User: What surface does this nanobody cover on its target, the acylphosphatase from Methanomethylovorans?

Target: MVPEYPFMDDGRVLIEVRVCGRVQGVFFRQFTKNTAQELGIVGYARNLSDGCVQVLAEGPKQFVDAFVQRLRVGPPLSRVDSLDVEWKQPSGEFTSFVIRR

Starting nanobody: QVQLQESGGGLVQPGGSLRLSCAASGFTFSSAVMSWVRQAPGEGREWVSSISKSGAYTYYADSVKGRFTIARDNVKNTLYLLMDSLKSDDTAVYYCARYRVGPGGSGWSWGQGTQVTVSS

Predicted starting complex, target first:
Amino acid sequence: MVPEYPFMDDGRVLIEVRVCGRVQGVFFRQFTKNTAQELGIVGYARNLSDGCVQVLAEGPKQFVDAFVQRLRVGPPLSRVDSLDVEWKQPSGEFTSFVIRR
Amino acid sequence: QVQLQESGGGLVQPGGSLRLSCAASGFTFSSAVMSWVRQAPGEGREWVSSISKSGAYTYYADSVKGRFTIARDNVKNTLYLLMDSLKSDDTAVYYCARYRVGPGGSGWSWGQGTQVTVSS
Repeated sequence: MVPEYPFMDDGRVLIEVRVCGRVQGVFFRQFTKNTAQELGIVGYARNLSDGCVQVLAEGPKQFVDAFVQRLRVGPPLSRVDSLDVEWKQPSGEFTSFVIRR
Repeated sequence: QVQLQESGGGLVQPGGSLRLSCAASGFTFSSAVMSWVRQAPGEGREWVSSISKSGAYTYYADSVKGRFTIARDNVKNTLYLLMDSLKSDDTAVYYCARYRVGPGGSGWSWGQGTQVTVSS
């Protein structure tokens, strides 16, 4: 018996994450991109004018959960003071993970 | 033509161990996040474990954490699941699964599965 698998949205979630602390100028966006690529996550990361980093991440829930745990650690020179997650409807519009701005 | 061939299943007593293998072909194995998924009779699919492209990150469902170990060999294009301390609730068909995402969309592929039966 071969399981059915829908083309889009099969267990996929989309999150928007706001990461604050010492997270700009410490390679946080590059760390985020590398981690996303390793875990099969699509979306983007960008610096915000208030010093935080915005991350959109889309993928299977289990992959996204693992991704968030890696962001809480961050790269060696960073300090993650807060990480706020907002869950959104998956869009399916992303095909890779990029740095914006 | 993605091909995933699971093997290593069988009948084992509670507390026993098994090692599952999955031979992969038809895609760049090292560029895919690989997973094990299982399905017990009359149940839906249950995610078991996943491993990142390089193998640097592994993650597990709570029900198997501490008992199962996922591993990959990117030279041999093979995925493994080492199962220890097996319980009757682990009885299921185990599928090797590949997730892909790209310009053509996203989706899962899996093989035919290998039966694991845990009974006294």

Advisor: It covers two helices and the neighbouring strands and loops. All structures and binding outcomes here are computational estimates, and none has been measured. Numbering runs sequentially along each chain, without an antibody scheme. Each trial alters the working design, the best so far, and only predicted improvements are kept.

User: Binder Ser54, in CDR2, hydrogen-bonds to target Glu38 through both backbone and side chain. Tell me if Ser54 to Thr compromises binding.

Advisor: Yes, predicted binding is compromised. Threonine keeps both bonds and also rests against Glu38, so the contacts don't explain the loss.

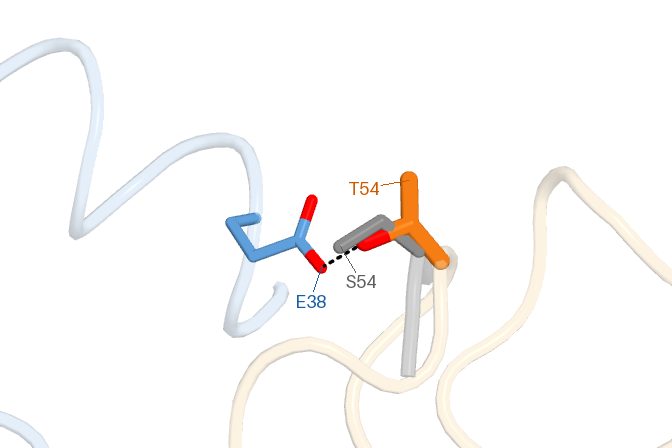
Ser54 to Thr beside target Glu38, with the old side chain gray, the new one orange and target residues blue. Here and below, any dashes link polar atoms that lie close in one sampled model; a bond that most other predictions lack is treated as absent in the text.

User: Binder Gly105, in CDR3, has no lasting target contact. Does Gly105 to Ala sacrifice binding strength?

Advisor: Yes, predicted strength drops. Alanine finds no partner either, though binder Tyr99 gains a hydrogen bond to target Arg12. The cause is unclear.

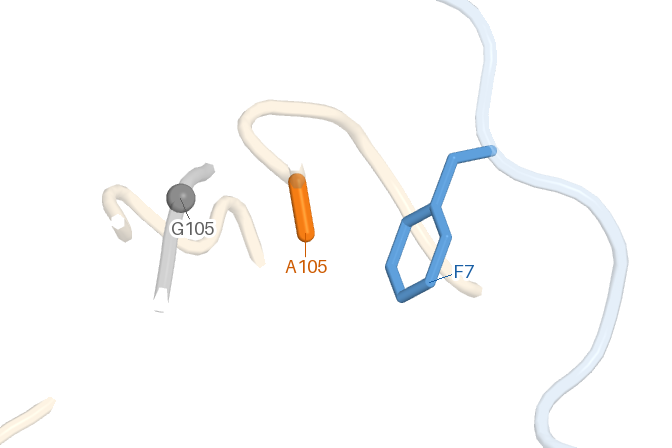
Gly105 to Ala, with target Phe7.

User: Binder Tyr57 touches target Glu38, Leu39 and Arg70, Tyr99 touches target Pro60 and Phe63, and Gly102 grazes target Thr95. Would Tyr57 to Leu, Tyr99 to Phe and Gly102 to Ser outcompete the working design?

Advisor: No, the variant is expected to lose. Leu57 keeps only target Leu39, Phe99 adds target Arg12, and Ser102 sits free. Reduced helix coverage may contribute, but no change is isolated.

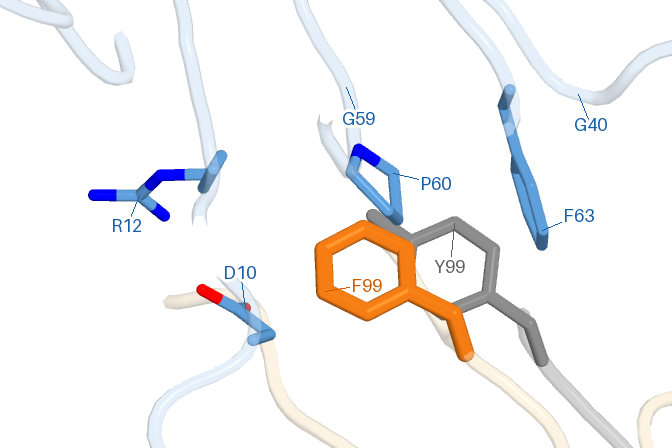
Tyr99 to Phe, with target Arg12, Pro60 and Phe63.

User: Binder Val33 sits against target Leu39 and Phe63, and Trp108 against target Tyr5, Asp10, Pro60 and Phe63. Do Val33 to Trp and Trp108 to Met, with helix-facing Tyr57 to Asp, improve on the working design?

Advisor: No, predicted binding declines sharply, and no reliable placement emerges. Tryptophan may be too bulky at 33, though two aromatic side chains also disappear.

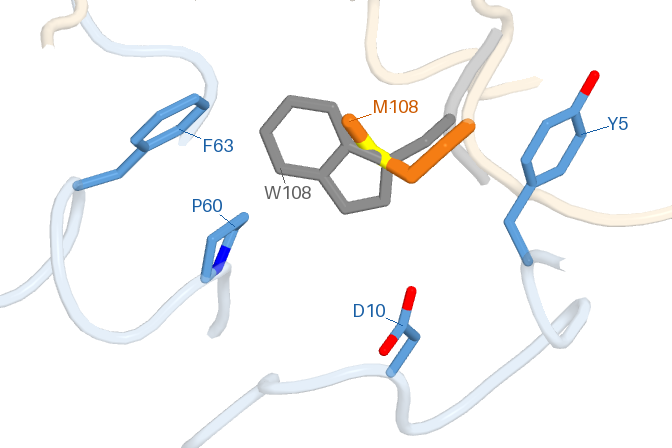
Trp108 to Met, overlaid on the earlier pose, with target Tyr5, Asp10, Pro60 and Phe63.

User: Tell me if binder Ser31 to Thr, Thr58 to Ile and Trp108 to Thr compromise binding. Of the three, only the tryptophan steadily touches the target.

Advisor: Yes, modelled binding is severely compromised. Thr108 trades the ring's contacts for target Met8, hydrogen-bonding to its backbone, while the other two stay unengaged. Losing the broad ring probably contributes.

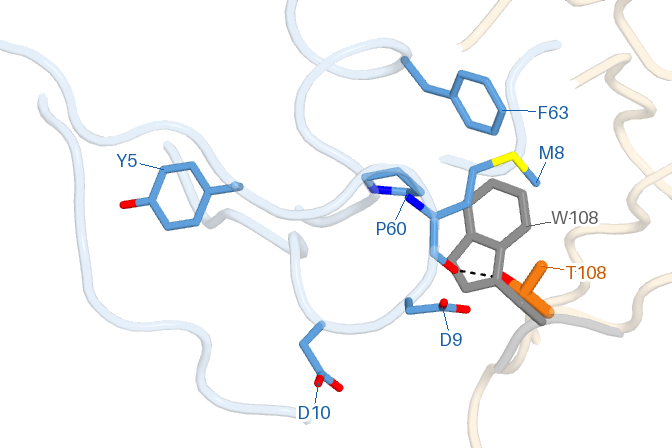
Trp108 to Thr, with target Tyr5, Met8, Pro60 and Phe63.

User: Binder Ser50 grazes target Phe63, Ser52 hydrogen-bonds to target Glu38, and Gly104 has no stable partner. Do Ser50 to Ile, Ser52 to Tyr and Gly104 to Val sacrifice strength?

Advisor: Yes, predicted strength falls steeply, leaving the binding arrangement uncertain. One possibility is that tyrosine cannot fit where the small serine meets Glu38.

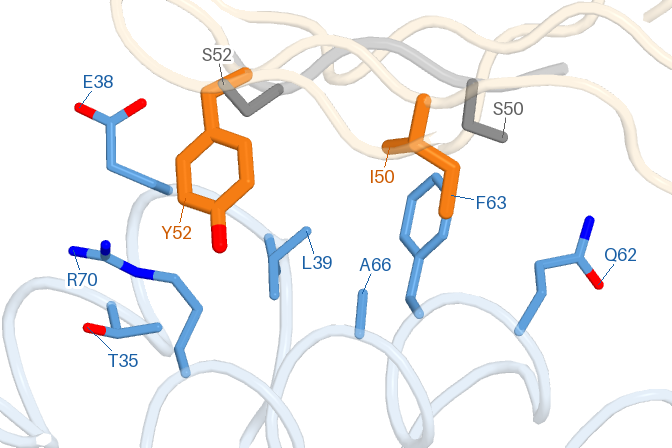
Ser52 to Tyr and Ser50 to Ile, with target Glu38, Leu39 and Phe63.

User: Would Val33 to Thr, against target Leu39 and Phe63, outcompete the working design?

Advisor: No, it is expected to lose badly. Threonine keeps Phe63 and hydrogen-bonds to Leu39's backbone, but binder Lys53 loses target Gln37. The size hardly changes, suggesting that a hydroxyl suits this greasy patch poorly.

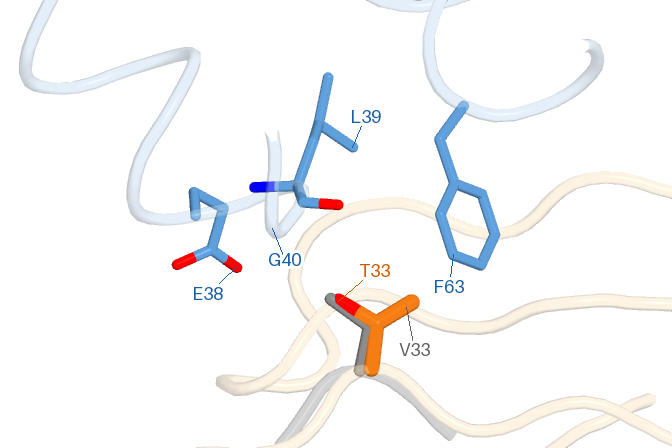
Val33 to Thr, with target Leu39 and Phe63.

User: Binder Lys53 touches target Gln37 and Glu38 and bonds to their backbones, while Gly102 and Ser106 skim target Thr95 and Arg12. Do Lys53 to Ser, Gly102 to Pro and Ser106 to Ala improve binding?

Advisor: No, computed binding declines greatly. Pro102 and Ala106 make fuller contact with those partners, and Ser53 bonds to target Glu38 but loses Gln37. Lysine's reach may matter, or proline may constrain CDR3.

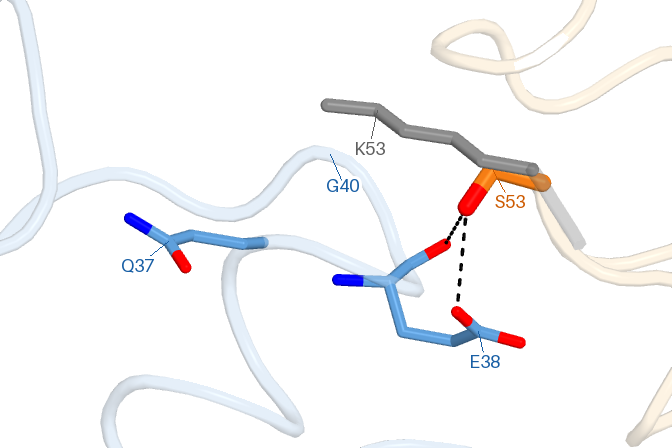
Lys53 to Ser, with target Gln37 and Glu38.

User: Binder Tyr57 lies on the helices, Pro103 grazes target Thr95, and Trp108 reaches target Phe63. Tell me if Tyr57 to Leu, Pro103 to Ser and Trp108 to Thr compromise binding.

Advisor: Yes, predicted binding suffers. The nanobody shifts, Leu57 misses target Glu38, Ser103 sits free, and Thr108 bonds to target Met8's backbone. Lost aromatic surface is a plausible cause.

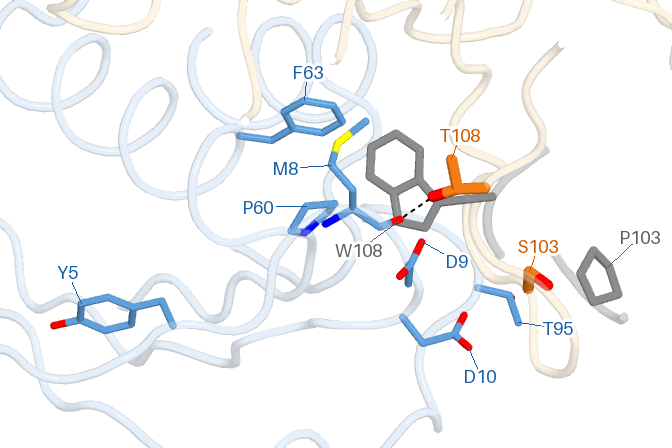
Trp108 to Thr and Pro103 to Ser, with target Met8, Phe63 and Thr95.

User: Does Trp108 to Thr alone sacrifice strength, given the ring's contacts with target Tyr5, Asp10, Pro60 and Phe63?

Advisor: Yes, modelled strength drops. Threonine touches only target Phe7, which suggests the large ring is useful. The loss is milder than when Ser31 to Thr and Thr58 to Ile accompany it.

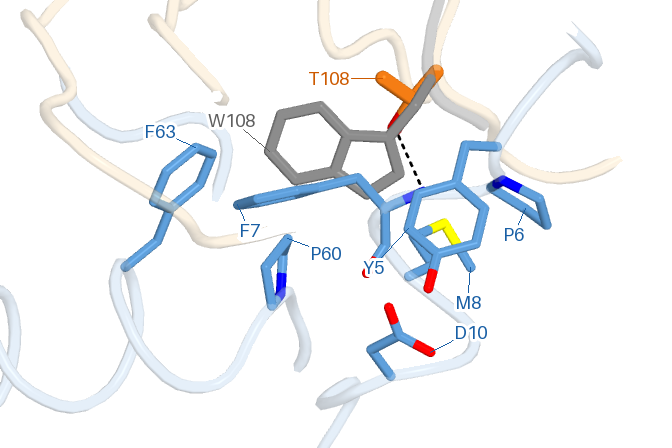
Trp108 to Thr, with target Tyr5, Phe7, Pro60 and Phe63.

User: Would Val33 to Lys, facing target Leu39 and Phe63, outcompete the working design?

Advisor: No, it is predicted to fall far behind, with no dependable docking. Burying a long, charged side chain against nonpolar residues is probably costly.

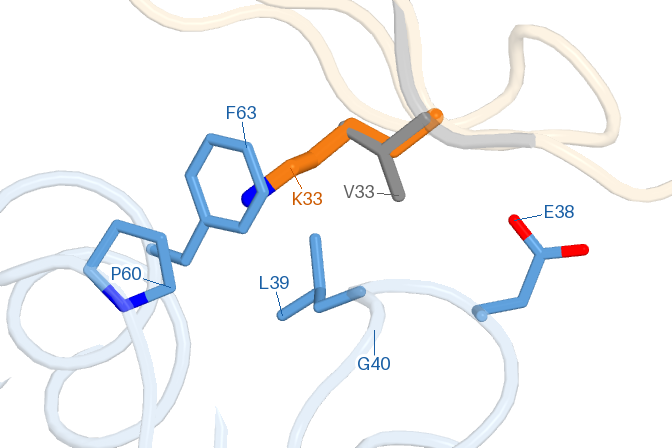
Val33 to Lys, overlaid on the earlier pose, with target Leu39 and Phe63.

User: Binder Val33 meets that same pair, Ser106 brushes target Arg12, and Gly107 has no lasting contact. Do Val33 to His, Ser106 to Glu and Gly107 to Gln improve binding?

Advisor: No, predicted binding is far weaker, and the complex cannot be modelled confidently. This fits a dislike of polarity at 33, though the CDR3 changes may contribute.

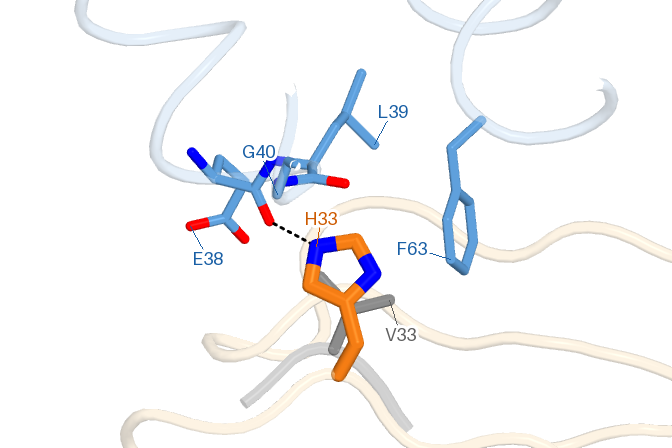
Val33 to His, with target Leu39 and Phe63.

User: Tell me if Val33 to Ile, again at target Leu39 and Phe63, compromises binding.

Advisor: Yes, computed binding weakens, though less than with threonine or lysine. Isoleucine keeps both partners and adds target Gly40, while binder Lys53 stops resting against target Glu38. The extra bulk may nudge CDR2. The starting nanobody remains the working design.

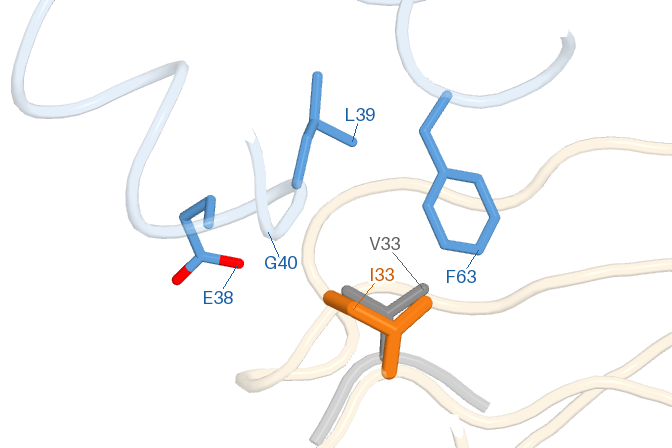
Val33 to Ile, with target Leu39, Gly40 and Phe63.

User: Binder Val33 touches target Phe63, Ser35 only grazes it, and Tyr59 contacts target Leu39, Gln62, Phe63 and Ala66. Do Val33 to Ile, Ser35 to Phe and Tyr59 to Phe sacrifice strength?

Advisor: No, predicted strength improves, and all three enter the working design. Ile33 and Phe35 both cover target Pro60 and Phe63, and Phe59 meets target Phe63 and Ala66. Binder Tyr99 and Trp108 give up Phe63, while binder Tyr57 gains a hydrogen bond to target Arg70. The combination probably encloses Phe63 better in nonpolar side chains. Since Ile33 alone loses, the gain needs at least one of its companions.

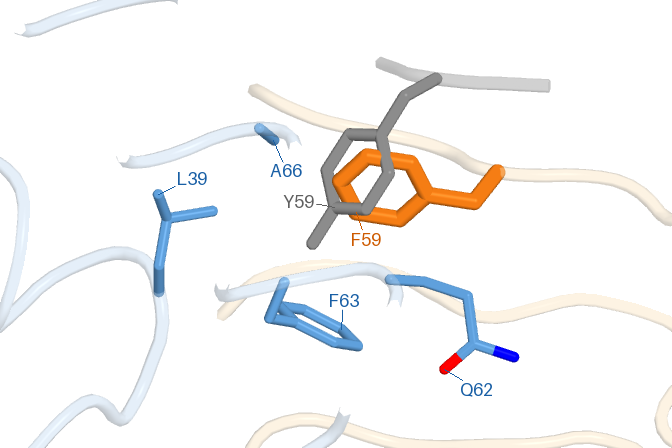
Tyr59 to Phe, with target Leu39, Gln62, Phe63 and Ala66.

User: Binder Tyr99 now lies against target Arg12 and Pro60. Would Tyr99 to Val outcompete the working design?

Advisor: Plausibly not; the predictions look evenly matched, so tyrosine stays. Valine just brushes Pro60, and binder Gly104 gains a backbone bond to target Gly92. The ring seems dispensable here, perhaps because binder Phe35 also covers Pro60.

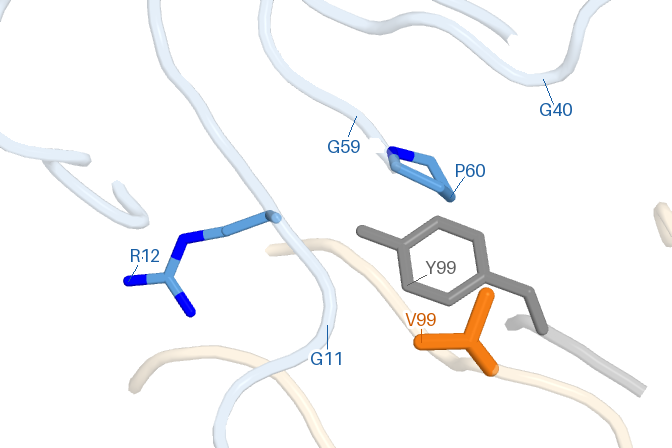
Tyr99 to Val, with target Arg12 and Pro60.

User: Binder Ala56 and Pro103 skim target Glu38 and Thr95 respectively, and Gly105 sits free. Do Ala56 to Lys, Pro103 to Val and Gly105 to Tyr improve binding?

Advisor: No, predicted binding is on a par, and none is kept. Val103 settles on target Thr95 and Tyr105 grazes target Arg12, but Lys56 brings its positive charge near target Arg70. Packing and repulsion may cancel.

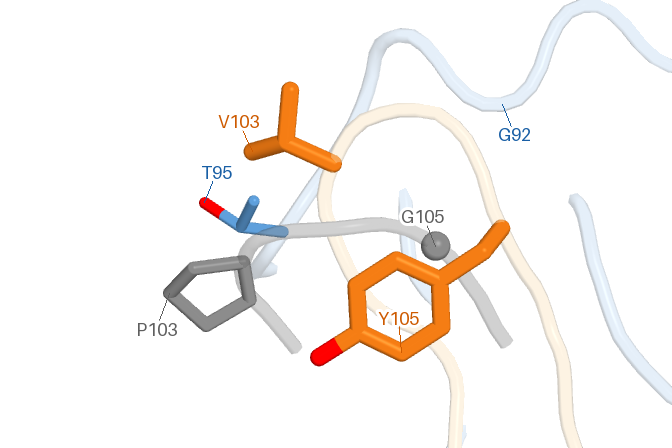
Pro103 to Val and Gly105 to Tyr, with target Gly92 and Thr95 and the old binder overlaid on the new pose.

User: Binder Gly102 lightly touches target Thr95. Tell me if Gly102 to Tyr compromises binding.

Advisor: It doesn't; it strengthens predicted binding and joins the working design. Tyrosine only brushes target Gly92 and Thr95, but binder Gly104 gains a backbone bond to Gly92. The benefit may come from loop shape, although that bond also appears with Tyr99 to Val without a net gain.

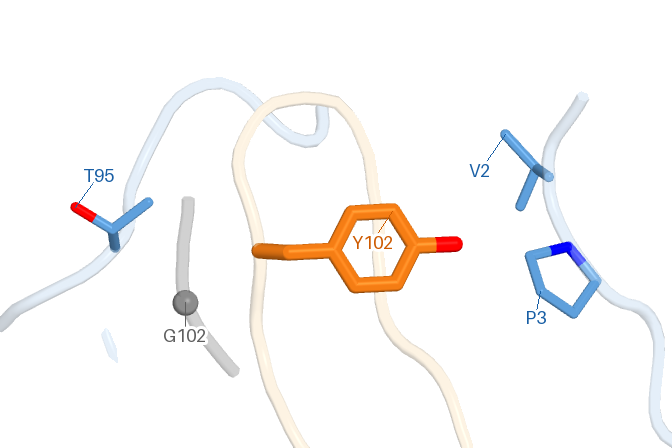
Gly102 to Tyr, with target Val2, Pro3 and Thr95.

User: Binder Ser50 now rests on target Phe63 and Tyr99 on target Pro60, while Ser106 grazes target Arg12. Do Ser50 to Leu, Tyr99 to Lys and Ser106 to Ile sacrifice strength?

Advisor: Yes, much of the predicted strength goes. Lys99 bonds to target Gln62 and Ile106 finds new packing, but the nanobody shifts, Leu50 loses contact, and binder Ile33 and Phe35 leave target Pro60. Added bulk or charge may disturb the nonpolar centre.

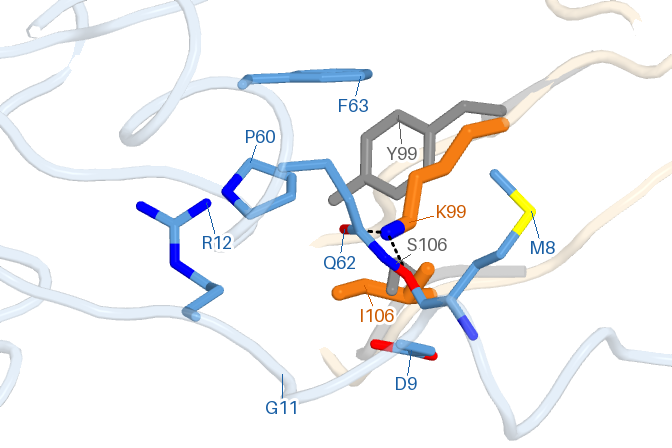
Tyr99 to Lys and Ser106 to Ile, with target Pro60, Gln62 and Phe63 and the old binder overlaid on the new pose.

User: Binder Phe59 touches target Gln62, Phe63 and Ala66. Would Phe59 to Tyr outcompete the working design?

Advisor: No, it is expected to lose heavily. Tyrosine keeps Phe63 and Ala66 but loses Gln62, and binder Lys53 loses a backbone hydrogen bond to target Glu38. Only a hydroxyl is added, so it probably crowds this site or is costly to bury in this design.

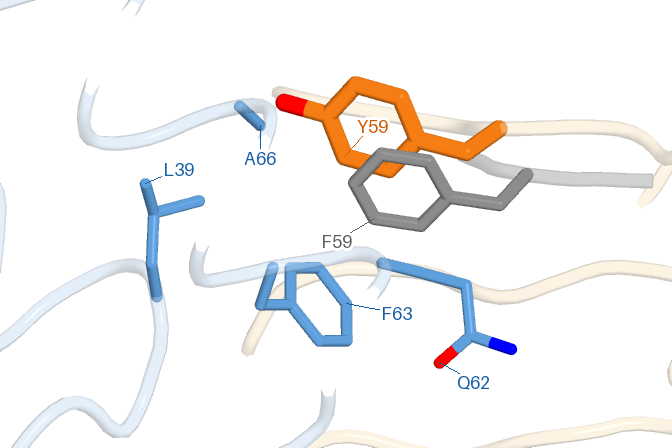
Phe59 to Tyr, with target Gln62, Phe63 and Ala66.

User: Which design comes out best?

Advisor: The one carrying Val33 to Ile, Ser35 to Phe, Tyr59 to Phe and Gly102 to Tyr. It is predicted to bind far better than the start, with a confidently modelled interface.

Final nanobody: QVQLQESGGGLVQPGGSLRLSCAASGFTFSSAIMFWVRQAPGEGREWVSSISKSGAYTFYADSVKGRFTIARDNVKNTLYLLMDSLKSDDTAVYYCARYRVYPGGSGWSWGQGTQVTVSS

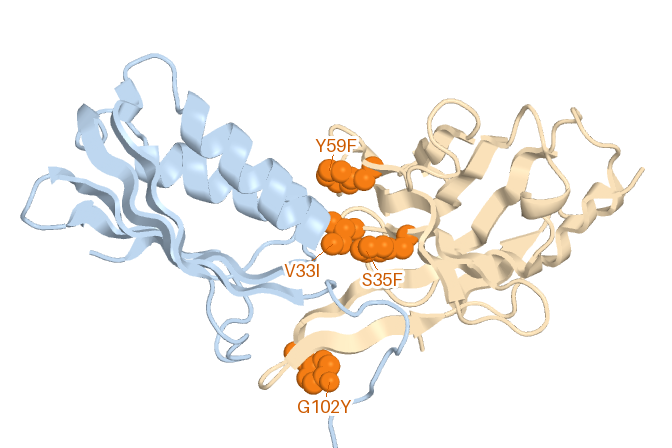
The final complex, with the target pale blue, the binder pale orange and side chains that differ from the start as orange spheres.

User: What does this target want from a binder?

Advisor: The predictions favor a nonpolar cover over target Leu39, Pro60, Phe63 and Ala66, supplied jointly by binder Ile33, Phe35 and Phe59. Beside it, they favor small serines at binder 52 and 54 bonding to target Glu38, Lys53 reaching target Gln37, and Tyr57 spanning target Glu38 and Arg70. At the edges, they favor binder Trp108 against the target's N-terminal loop and Tyr102 near target Gly92 and Thr95, while binder position 99 tolerates valine.

They disfavor polar or charged residues at binder 33, a hydroxyl on Phe59, threonine at 54 or 108, and alanine at 105. Bulk at 50 or 52 also looks risky, though that evidence comes only from combined changes.